# Mutational Analysis of a Minibinder Docked on Ribonuclease VapC

## The chemical problem at the site

The target was the bacterial ribonuclease VapC, the toxin half of a toxin–antitoxin pair. The surface addressed here posed a mixed problem. Tryptophans, leucines, alanines and prolines offered nonpolar area to bury, but arginines sat among them, and stretches of exposed backbone needed polar partners. A binder therefore had to cover greasy surface without leaving charges or backbone groups unsatisfied.

Target sequence: MADLLDVSVWLPLSAPDHVHHLRARRYWEEEADEPLAFCRVTALALLRFLTSPRILGDAALDGAQAWRALATWLAVPRVTFLGEPAGLDELLAGWSGAMDLRGGQWTDAYLAAFAAASGCRLVAFDSDFRRYPGLEFLQLTVE

The binder was a 65-residue minibinder of three helices.

Starting design: MSKKKKLTEEDKKLIAKAIKVLEKLLKEKGSEAIKLALEFAKEEAEKGRKSVIPINQLELFIYYN

Predicted starting complex, target first:
Amino acid sequence: MADLLDVSVWLPLSAPDHVHHLRARRYWEEEADEPLAFCRVTALALLRFLTSPRILGDAALDGAQAWRALATWLAVPRVTFLGEPAGLDELLAGWSGAMDLRGGQWTDAYLAAFAAASGCRLVAFDSDFRRYPGLEFLQLTVE
Amino acid sequence: MSKKKKLTEEDKKLIAKAIKVLEKLLKEKGSEAIKLALEFAKEEAEKGRKSVIPINQLELFIYYN
């Protein structure tokens, strides 16, 4: 079973000063089910965060550096990129009304549907992913 | 302005190891991602100042591949 990592895992893995770096690194070393996947949304989110001085301060990268950092992850043999699976829209449509999705929850719901339709385990720090029926989910908790 | 530190001898060894691994991977399975990662590692080797995020990625790349 592949792991689809939310950007909340990719960012602390990338940024050693992030408060969750050591927890994300332990996941990478001890808890991961290979392959470890990006999708388009998580790749774009990582690029956005890596280029944000508000998030990374002085460690923020320019666009070319961020692109190469994403490429460096994709060069790791255990890392892969998944295309959007069939069945994602059907899951998302069903959840949209039943779960009263609002605002920023839409990106999370998309990712949950992506993981469920792909047969992936979703990996994230945010416990809100538990709300999605049938989702295989690994929450990274901080002690 | 810059909080980046100079490359240590340990950093230089790490980058050199990453380059070796990336060159081997490029021979075995060429990909755009591997090419870009190799360019990234070579650029880091040429810098006099440490880039915290790229160095961290190369460390993880080596130890878990």

Helix 2 of the binder ran along target residues Arg68 to Ala75, with Phe40 at Arg68, Ala69 and Thr72, and Glu43 paired with Arg68. Helix 3 carried most of the remaining contacts: Val52 and Asn56 at the target's Pro16, Ile53 at Ser14, Ala59 and Leu61, Gln57 at Ala69, Thr72 and Trp73, and Glu59 and Leu60 at Arg25. The C-terminal residues Tyr64 and Asn65 reached Glu29 and Pro77.

Structures and outcomes alike came from a model's reading of the interface; nothing was measured in a laboratory. Each mutation was made on the working design, which was replaced only when a mutant was predicted to be better.

## Phe40 to Ala

Phe40, on binder helix 2, lay against the target's Arg68, Ala69 and Thr72. The mutation cut its aromatic ring back to a methyl group.

Applied to this binder, Phe40 to Ala was predicted to be plainly detrimental to binding the target, and the starting design remained the working design. The mutant could not be placed with confidence, so no new contacts could be read. The likely reason was lost nonpolar area.

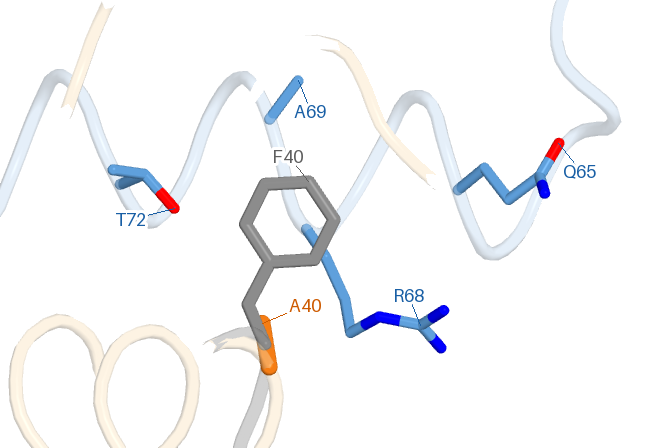
Phe40 to Ala, with the old side chain in gray, the new one in orange and target residues Gln65, Arg68, Ala69 and Thr72 in blue. Dashes in these pictures mark polar contacts in a single prediction; the discussion ignores those that don't recur across predictions.

## Glu59 to Pro

Glu59, on binder helix 3, formed a salt bridge with the target's Arg25. Proline carries no charge and fits poorly within a helix.

Within the binder, the Glu59 to Pro change decreased the predicted affinity for the target by a large margin, and the working design was kept. The model offered no trustworthy pose. Loss of the negative charge opposite Arg25 and disturbance of the helix could both have contributed, and this single mutant could not separate them.

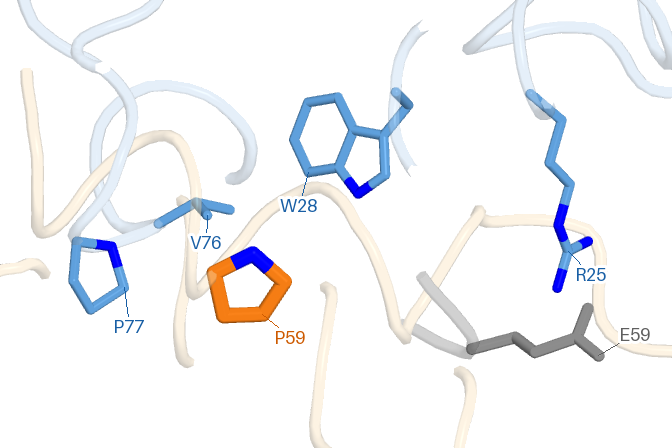
Glu59 to Pro, laid onto the earlier design's pose, with target residues Arg25, Trp28, Val76 and Pro77.

## Phe40 to Asp

The second mutation at Phe40 replaced the ring, still set against the target's Arg68, Ala69 and Thr72, with a short, negatively charged side chain.

Once Phe40 to Asp was made, the interaction with the target was predicted to be severely undermined, and the working design stood. Again no reliable pose emerged. Aspartate might have been expected to attract Arg68, but any such gain evidently did not make up for the lost ring. Alanine and aspartate both removed nonpolar bulk, and both were predicted to be worse.

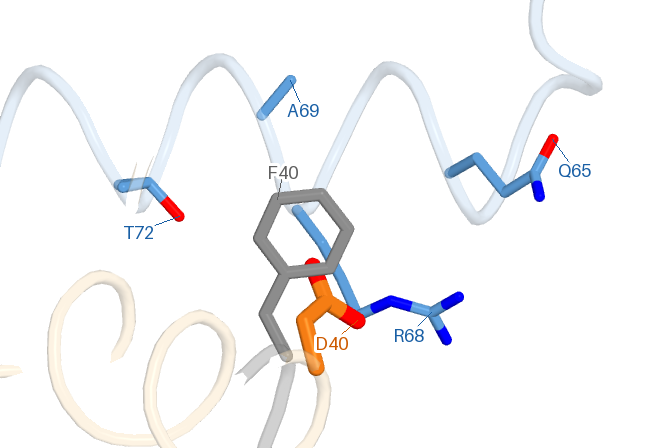
Phe40 to Asp, laid onto the earlier design's pose, with target residues Gln65, Arg68, Ala69 and Thr72.

## Leu60 to Phe

Leu60, on binder helix 3, touched the target's Arg25 and Trp73. The mutation exchanged a branched aliphatic side chain for a larger, aromatic one.

Introduced into this binder, Leu60 to Phe was a plain improvement for predicted binding, and the mutant became the working design. Phe60 kept Arg25 and Trp73 and added the target's Leu13 and Trp28. Elsewhere, the binder's Glu39 gained a salt bridge with Arg68, while Ile34, Gln57 and Tyr64 each gave up a contact. The larger aromatic surface probably suited a patch lined by two tryptophans.

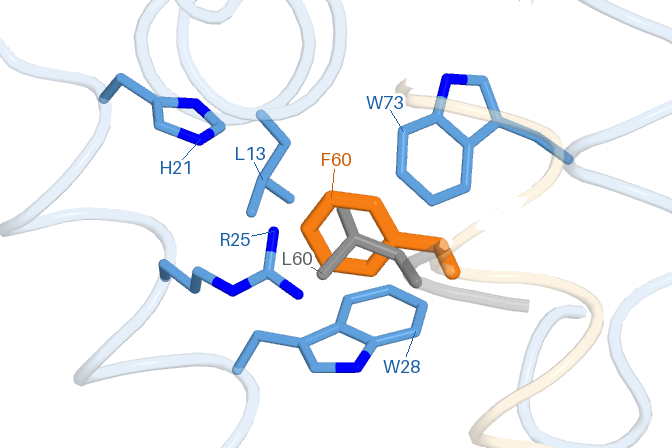
Leu60 to Phe, with target residues Leu13, His21, Arg25, Trp28 and Trp73.

## Ile53 to Met

In the new working design, Ile53 on helix 3 met the target's Ser14, Ala15, Leu50, Ala59 and Leu61. Methionine is also nonpolar, but longer, unbranched and more flexible.

Per the model, binding after Ile53 to Met moved sharply downward relative to the working design, which was retained. Met53 held only Ser14 and Leu50. The binder's Leu36 and Glu39 also lost their contacts with Arg68, including the salt bridge, although Ile34 regained Ala75. Nonpolar character alone was apparently not enough here; the shape of the side chain seemed to matter.

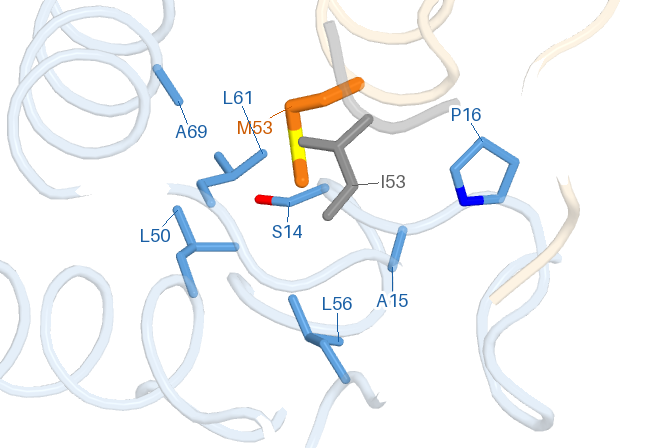
Ile53 to Met, with target residues Ser14, Ala15, Pro16, Leu50, Leu56, Leu61 and Ala69.

## Tyr63 to Phe

Tyr63, near the end of binder helix 3, had no steady contact with the target. The mutation removed only its hydroxyl group.

Tyr63 to Phe — predicted call: no difference. The working design was carried forward unchanged. Phe63 likewise made no steady contact, so the hydroxyl was probably not contributing to the interface.

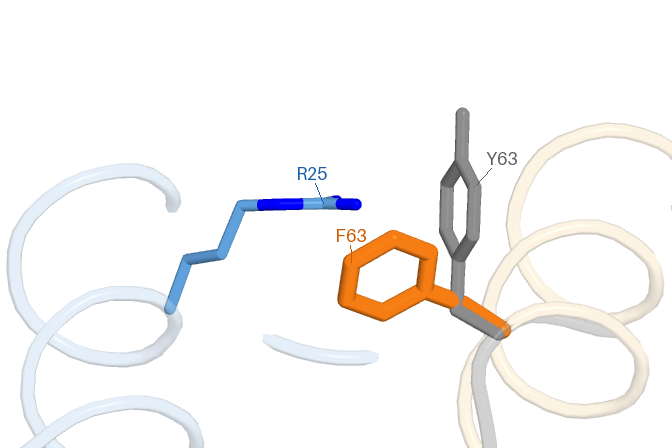
Tyr63 to Phe, with target residue Arg25.

## Ser51 to Phe

Ser51, in the loop before binder helix 3, touched the target's Ala59 and hydrogen-bonded to its backbone. Phenylalanine brought a bulky ring and no hydroxyl.

Applied to this binder, Ser51 to Phe was predicted to be highly detrimental to binding the target, and the working design was not replaced. The mutant's pose was too uncertain to interpret. Phenylalanine's side chain cannot make the hydrogen bond that serine's made, and its size may have added a clash.

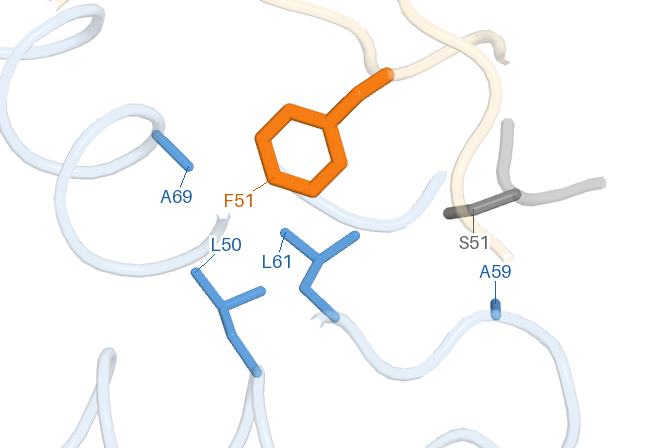
Ser51 to Phe, laid onto the earlier design's pose, with target residues Leu50, Ala59, Leu61 and Ala69.

## Val52 to Leu

Val52, at the start of binder helix 3, rested on the target's Pro16. Leucine extended this nonpolar side chain by one carbon.

Within the binder, the Val52 to Leu change plainly decreased the predicted affinity for the target, leaving the working design in place. Leu52 still met Pro16, and the binder's Tyr64 gained Glu29, but Ile53 lost Ala59. The extra length may have shifted its neighbor slightly, though these small changes explain the result only in part.

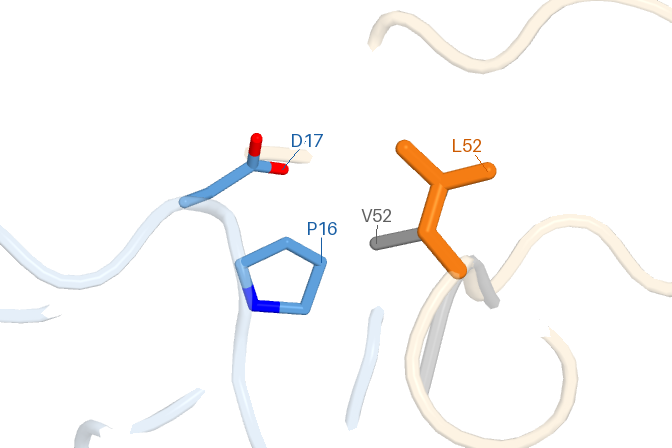
Val52 to Leu, with target residues Pro16 and Asp17.

## Asn65 to Ala

Asn65, the binder's last residue, sat against the target's Pro77. Alanine removed its polar amide.

Once Asn65 to Ala was made, the interaction with the target was predicted to be strongly undermined, so the working design persisted. No pose could be trusted. One contact with Pro77 does not account for so large an effect.

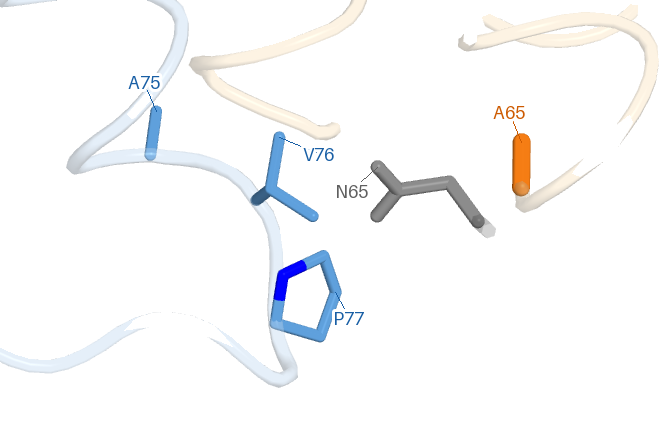
Asn65 to Ala, with target residues Ala75, Val76 and Pro77.

## Asn65 to Met

At the same terminal position, still beside the target's Pro77, this mutation replaced the amide with a long, nonpolar side chain.

Introduced into this binder, Asn65 to Met was a large setback for predicted binding, and the working design was unchanged. The model again failed to settle on a pose. Small and large nonpolar replacements both fared badly, which hints that the polar amide mattered, but the recorded contacts do not show how.

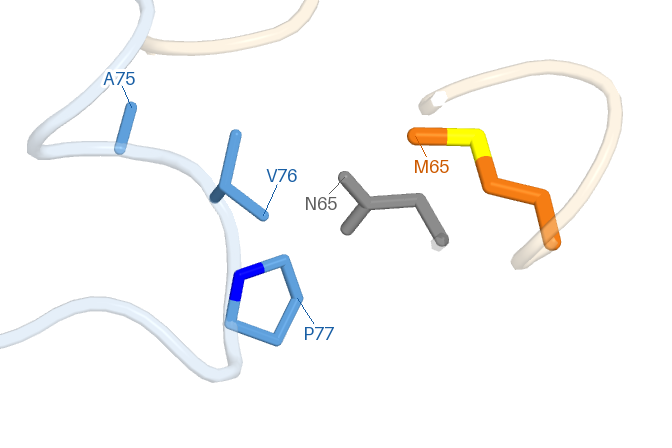
Asn65 to Met, with target residues Ala75, Val76 and Pro77.

## Asn56 to Arg

Asn56, on binder helix 3, hydrogen-bonded through its side chain to the backbone of the target's Leu13 and Ser14 and also touched Pro16. Arginine is much longer and positively charged.

Per the model, binding after Asn56 to Arg moved far downward relative to the working design, which held its place. No dependable arrangement was found for Arg56. Its bulk and charge were probably a poor substitute for a compact, neutral amide.

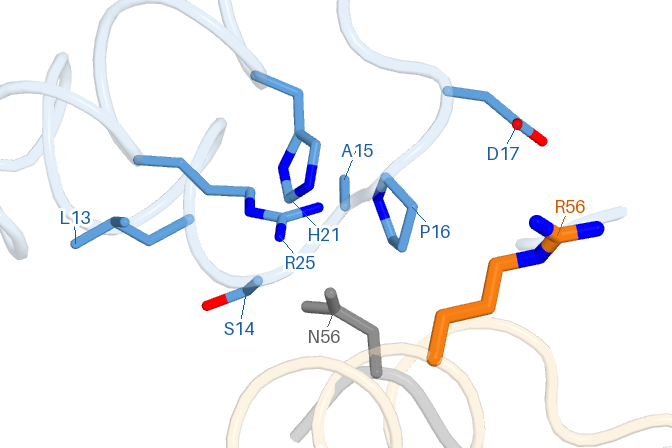
Asn56 to Arg, with target residues Leu13, Ser14, Ala15, Pro16, Asp17, His21 and Arg25.

## Lys3 to Leu

Lys3, in the binder's N-terminal loop, made only a faint contact with the target's Asp58. Leucine removed the positive charge.

Lys3 to Leu — predicted call: no difference. The working design went forward as before. Leu3 had no steady contact with the target, which suggests that the opposite charges had been too loosely associated to matter.

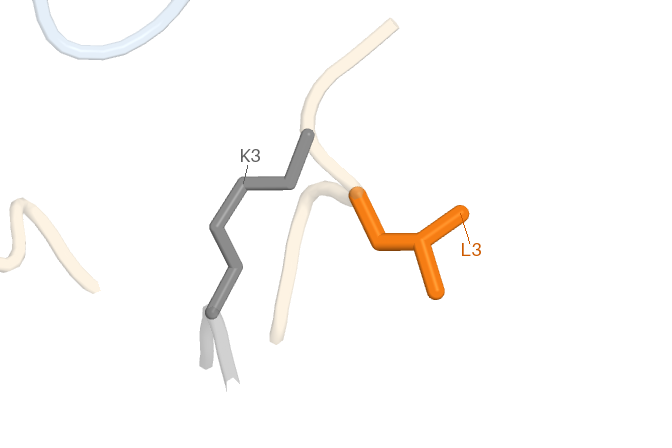
Lys3 to Leu, with the old binder laid onto the new pose and no target residue close enough to be drawn.

## Asn56 to Ile

Asn56 still bonded to the backbone of Leu13 and Ser14 and met Pro16. This mutation kept a moderate size but exchanged the amide for a purely nonpolar side chain.

Applied to this binder, Asn56 to Ile was predicted to be severely detrimental to binding the target, and the working design survived. The mutant yielded no firm pose. Isoleucine's side chain cannot hydrogen-bond, so the backbone at Leu13 and Ser14 probably lost its partner.

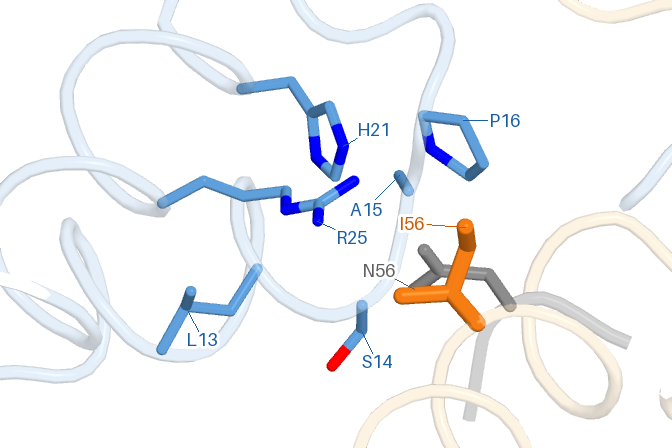
Asn56 to Ile, with target residues Leu13, Ser14, Ala15, Pro16, His21 and Arg25.

## Phe60 to Trp

Phe60, introduced earlier on helix 3, touched the target's Leu13, Arg25, Trp28 and Trp73. Tryptophan offered a still larger aromatic surface.

Within the binder, the Phe60 to Trp change greatly decreased the predicted affinity for the target, and the working design kept Phe60. No new contacts could be assigned with any certainty. The simplest inference is that the pocket had room for one ring but not for tryptophan's larger pair.

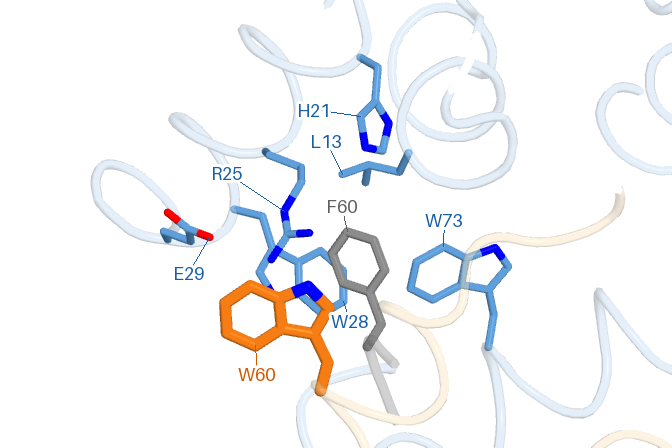
Phe60 to Trp, with target residues Leu13, His21, Arg25, Trp28, Glu29 and Trp73.

## Leu58 to Thr

Leu58, on binder helix 3, only grazed the target's Thr72. Threonine is smaller and more polar.

Once Leu58 to Thr was made, the interaction with the target was predicted to be heavily undermined, and the working design continued. The pose was not reliable. So slight a contact cannot explain the loss; Leu58 may instead have helped hold the binder's own fold together.

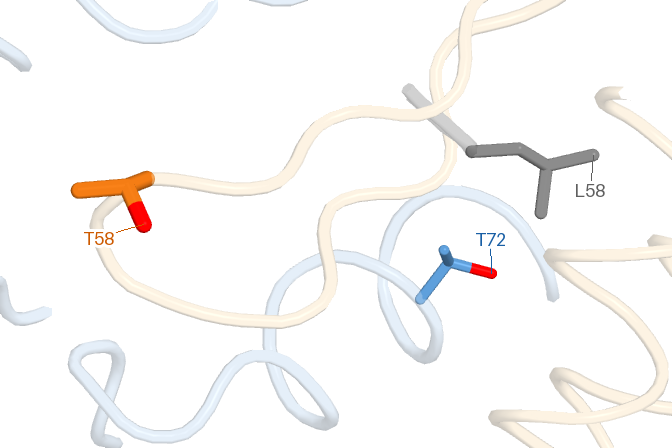
Leu58 to Thr, laid onto the earlier design's pose, with target residue Thr72.

## Ile53 to Ala

Ile53 still met the target's Ser14, Ala15, Leu50, Ala59 and Leu61. Alanine kept the nonpolar character but removed most of the side chain.

Introduced into this binder, Ile53 to Ala was a large setback for predicted binding, and the working design was preserved. The model reached no confident placement. Alanine was probably too small to fill the space, just as methionine had been a poor match in shape.

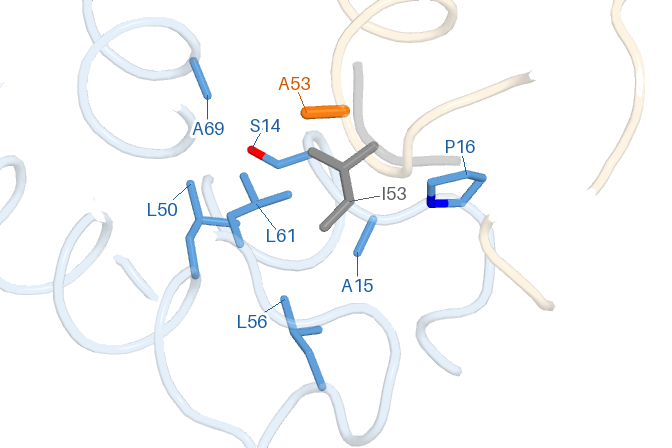
Ile53 to Ala, with target residues Ser14, Ala15, Pro16, Leu50, Leu56, Leu61 and Ala69.

## Ala37 to Val

Ala37, on binder helix 2, lay against the target's Thr72. Valine added two methyl groups.

Per the model, binding after Ala37 to Val moved steeply downward relative to the working design, which again stayed in use. Its pose remained unresolved. The added bulk probably did not fit where the two surfaces came close.

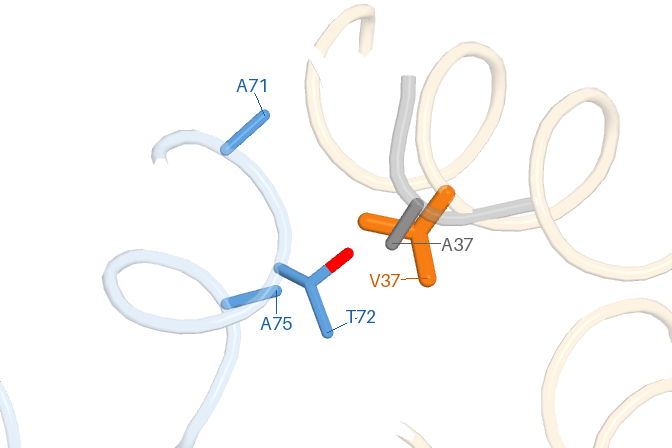
Ala37 to Val, with target residues Ala71, Thr72 and Ala75.

## Gln57 to Ile

Gln57, on binder helix 3, touched the target's Ala69 and Trp73, and its side chain hydrogen-bonded to the backbone of Ala69. Isoleucine gave up that bond for a branched, nonpolar side chain.

Gln57 to Ile — predicted call: better, by a large margin. The mutant became the working design. Ile57 kept Ala69 and Trp73 and added Ser14 and Thr72. Burying nonpolar surface here probably outweighed the lost hydrogen bond.

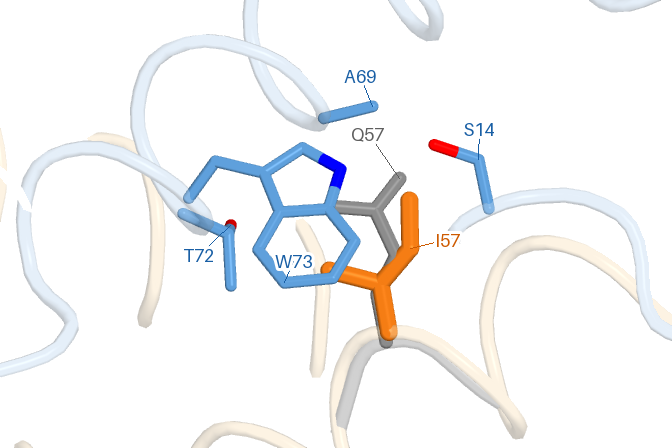
Gln57 to Ile, with target residues Ser14, Ala69, Thr72 and Trp73.

## The final design

The best design overall carried two mutations, Leu60 to Phe and Gln57 to Ile. It was predicted to bind far better than the starting design, with a confidently modelled interface.

Final sequence: MSKKKKLTEEDKKLIAKAIKVLEKLLKEKGSEAIKLALEFAKEEAEKGRKSVIPINILEFFIYYN

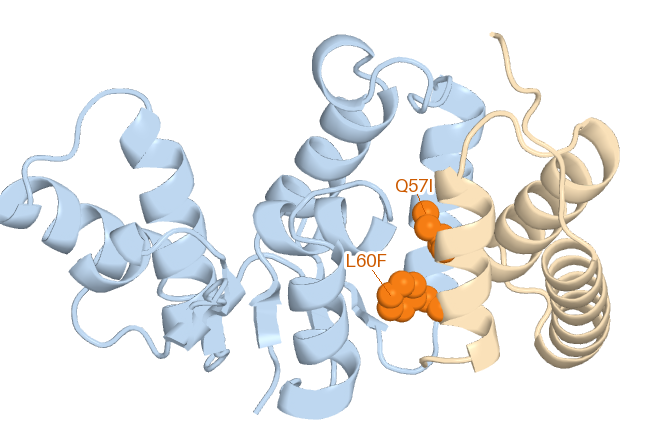
The whole final complex, with the target in pale blue, the binder in pale orange and the side chains that differ from the start as orange spheres.

## What this target wants from a binder

The predictions favored a binder whose third helix carried the core of the interface. Position 60 called for an aromatic side chain of limited size: phenylalanine surpassed leucine beside the target's Trp28 and Trp73, while tryptophan was much worse. Position 57 favored nonpolar isoleucine over glutamine, even at the cost of a hydrogen bond. Position 53 favored isoleucine over both methionine and alanine, and position 52 favored valine over leucine.

Polar groups still had a place. Asparagine at position 56 was predicted to be far better than arginine or isoleucine, consistent with its bonds to the backbone of Leu13 and Ser14. Serine at position 51 was preferred to phenylalanine, and glutamate at position 59, facing Arg25, to proline, although that comparison mixed charge with helix disruption.

On helix 2, position 40 favored phenylalanine over alanine or aspartate, and position 37 favored alanine over valine. Glu39 and Glu43 were both modelled in salt bridges with Arg68, but neither was mutated, so their importance remained an inference.

The predictions advised against adding bulk at tight positions, removing side chains that filled nonpolar space, or replacing polar groups that met exposed backbone. They also favored leaving Leu58 and Asn65 alone, though the contacts did not explain why. Positions 3 and 63 tolerated the single change tried at each.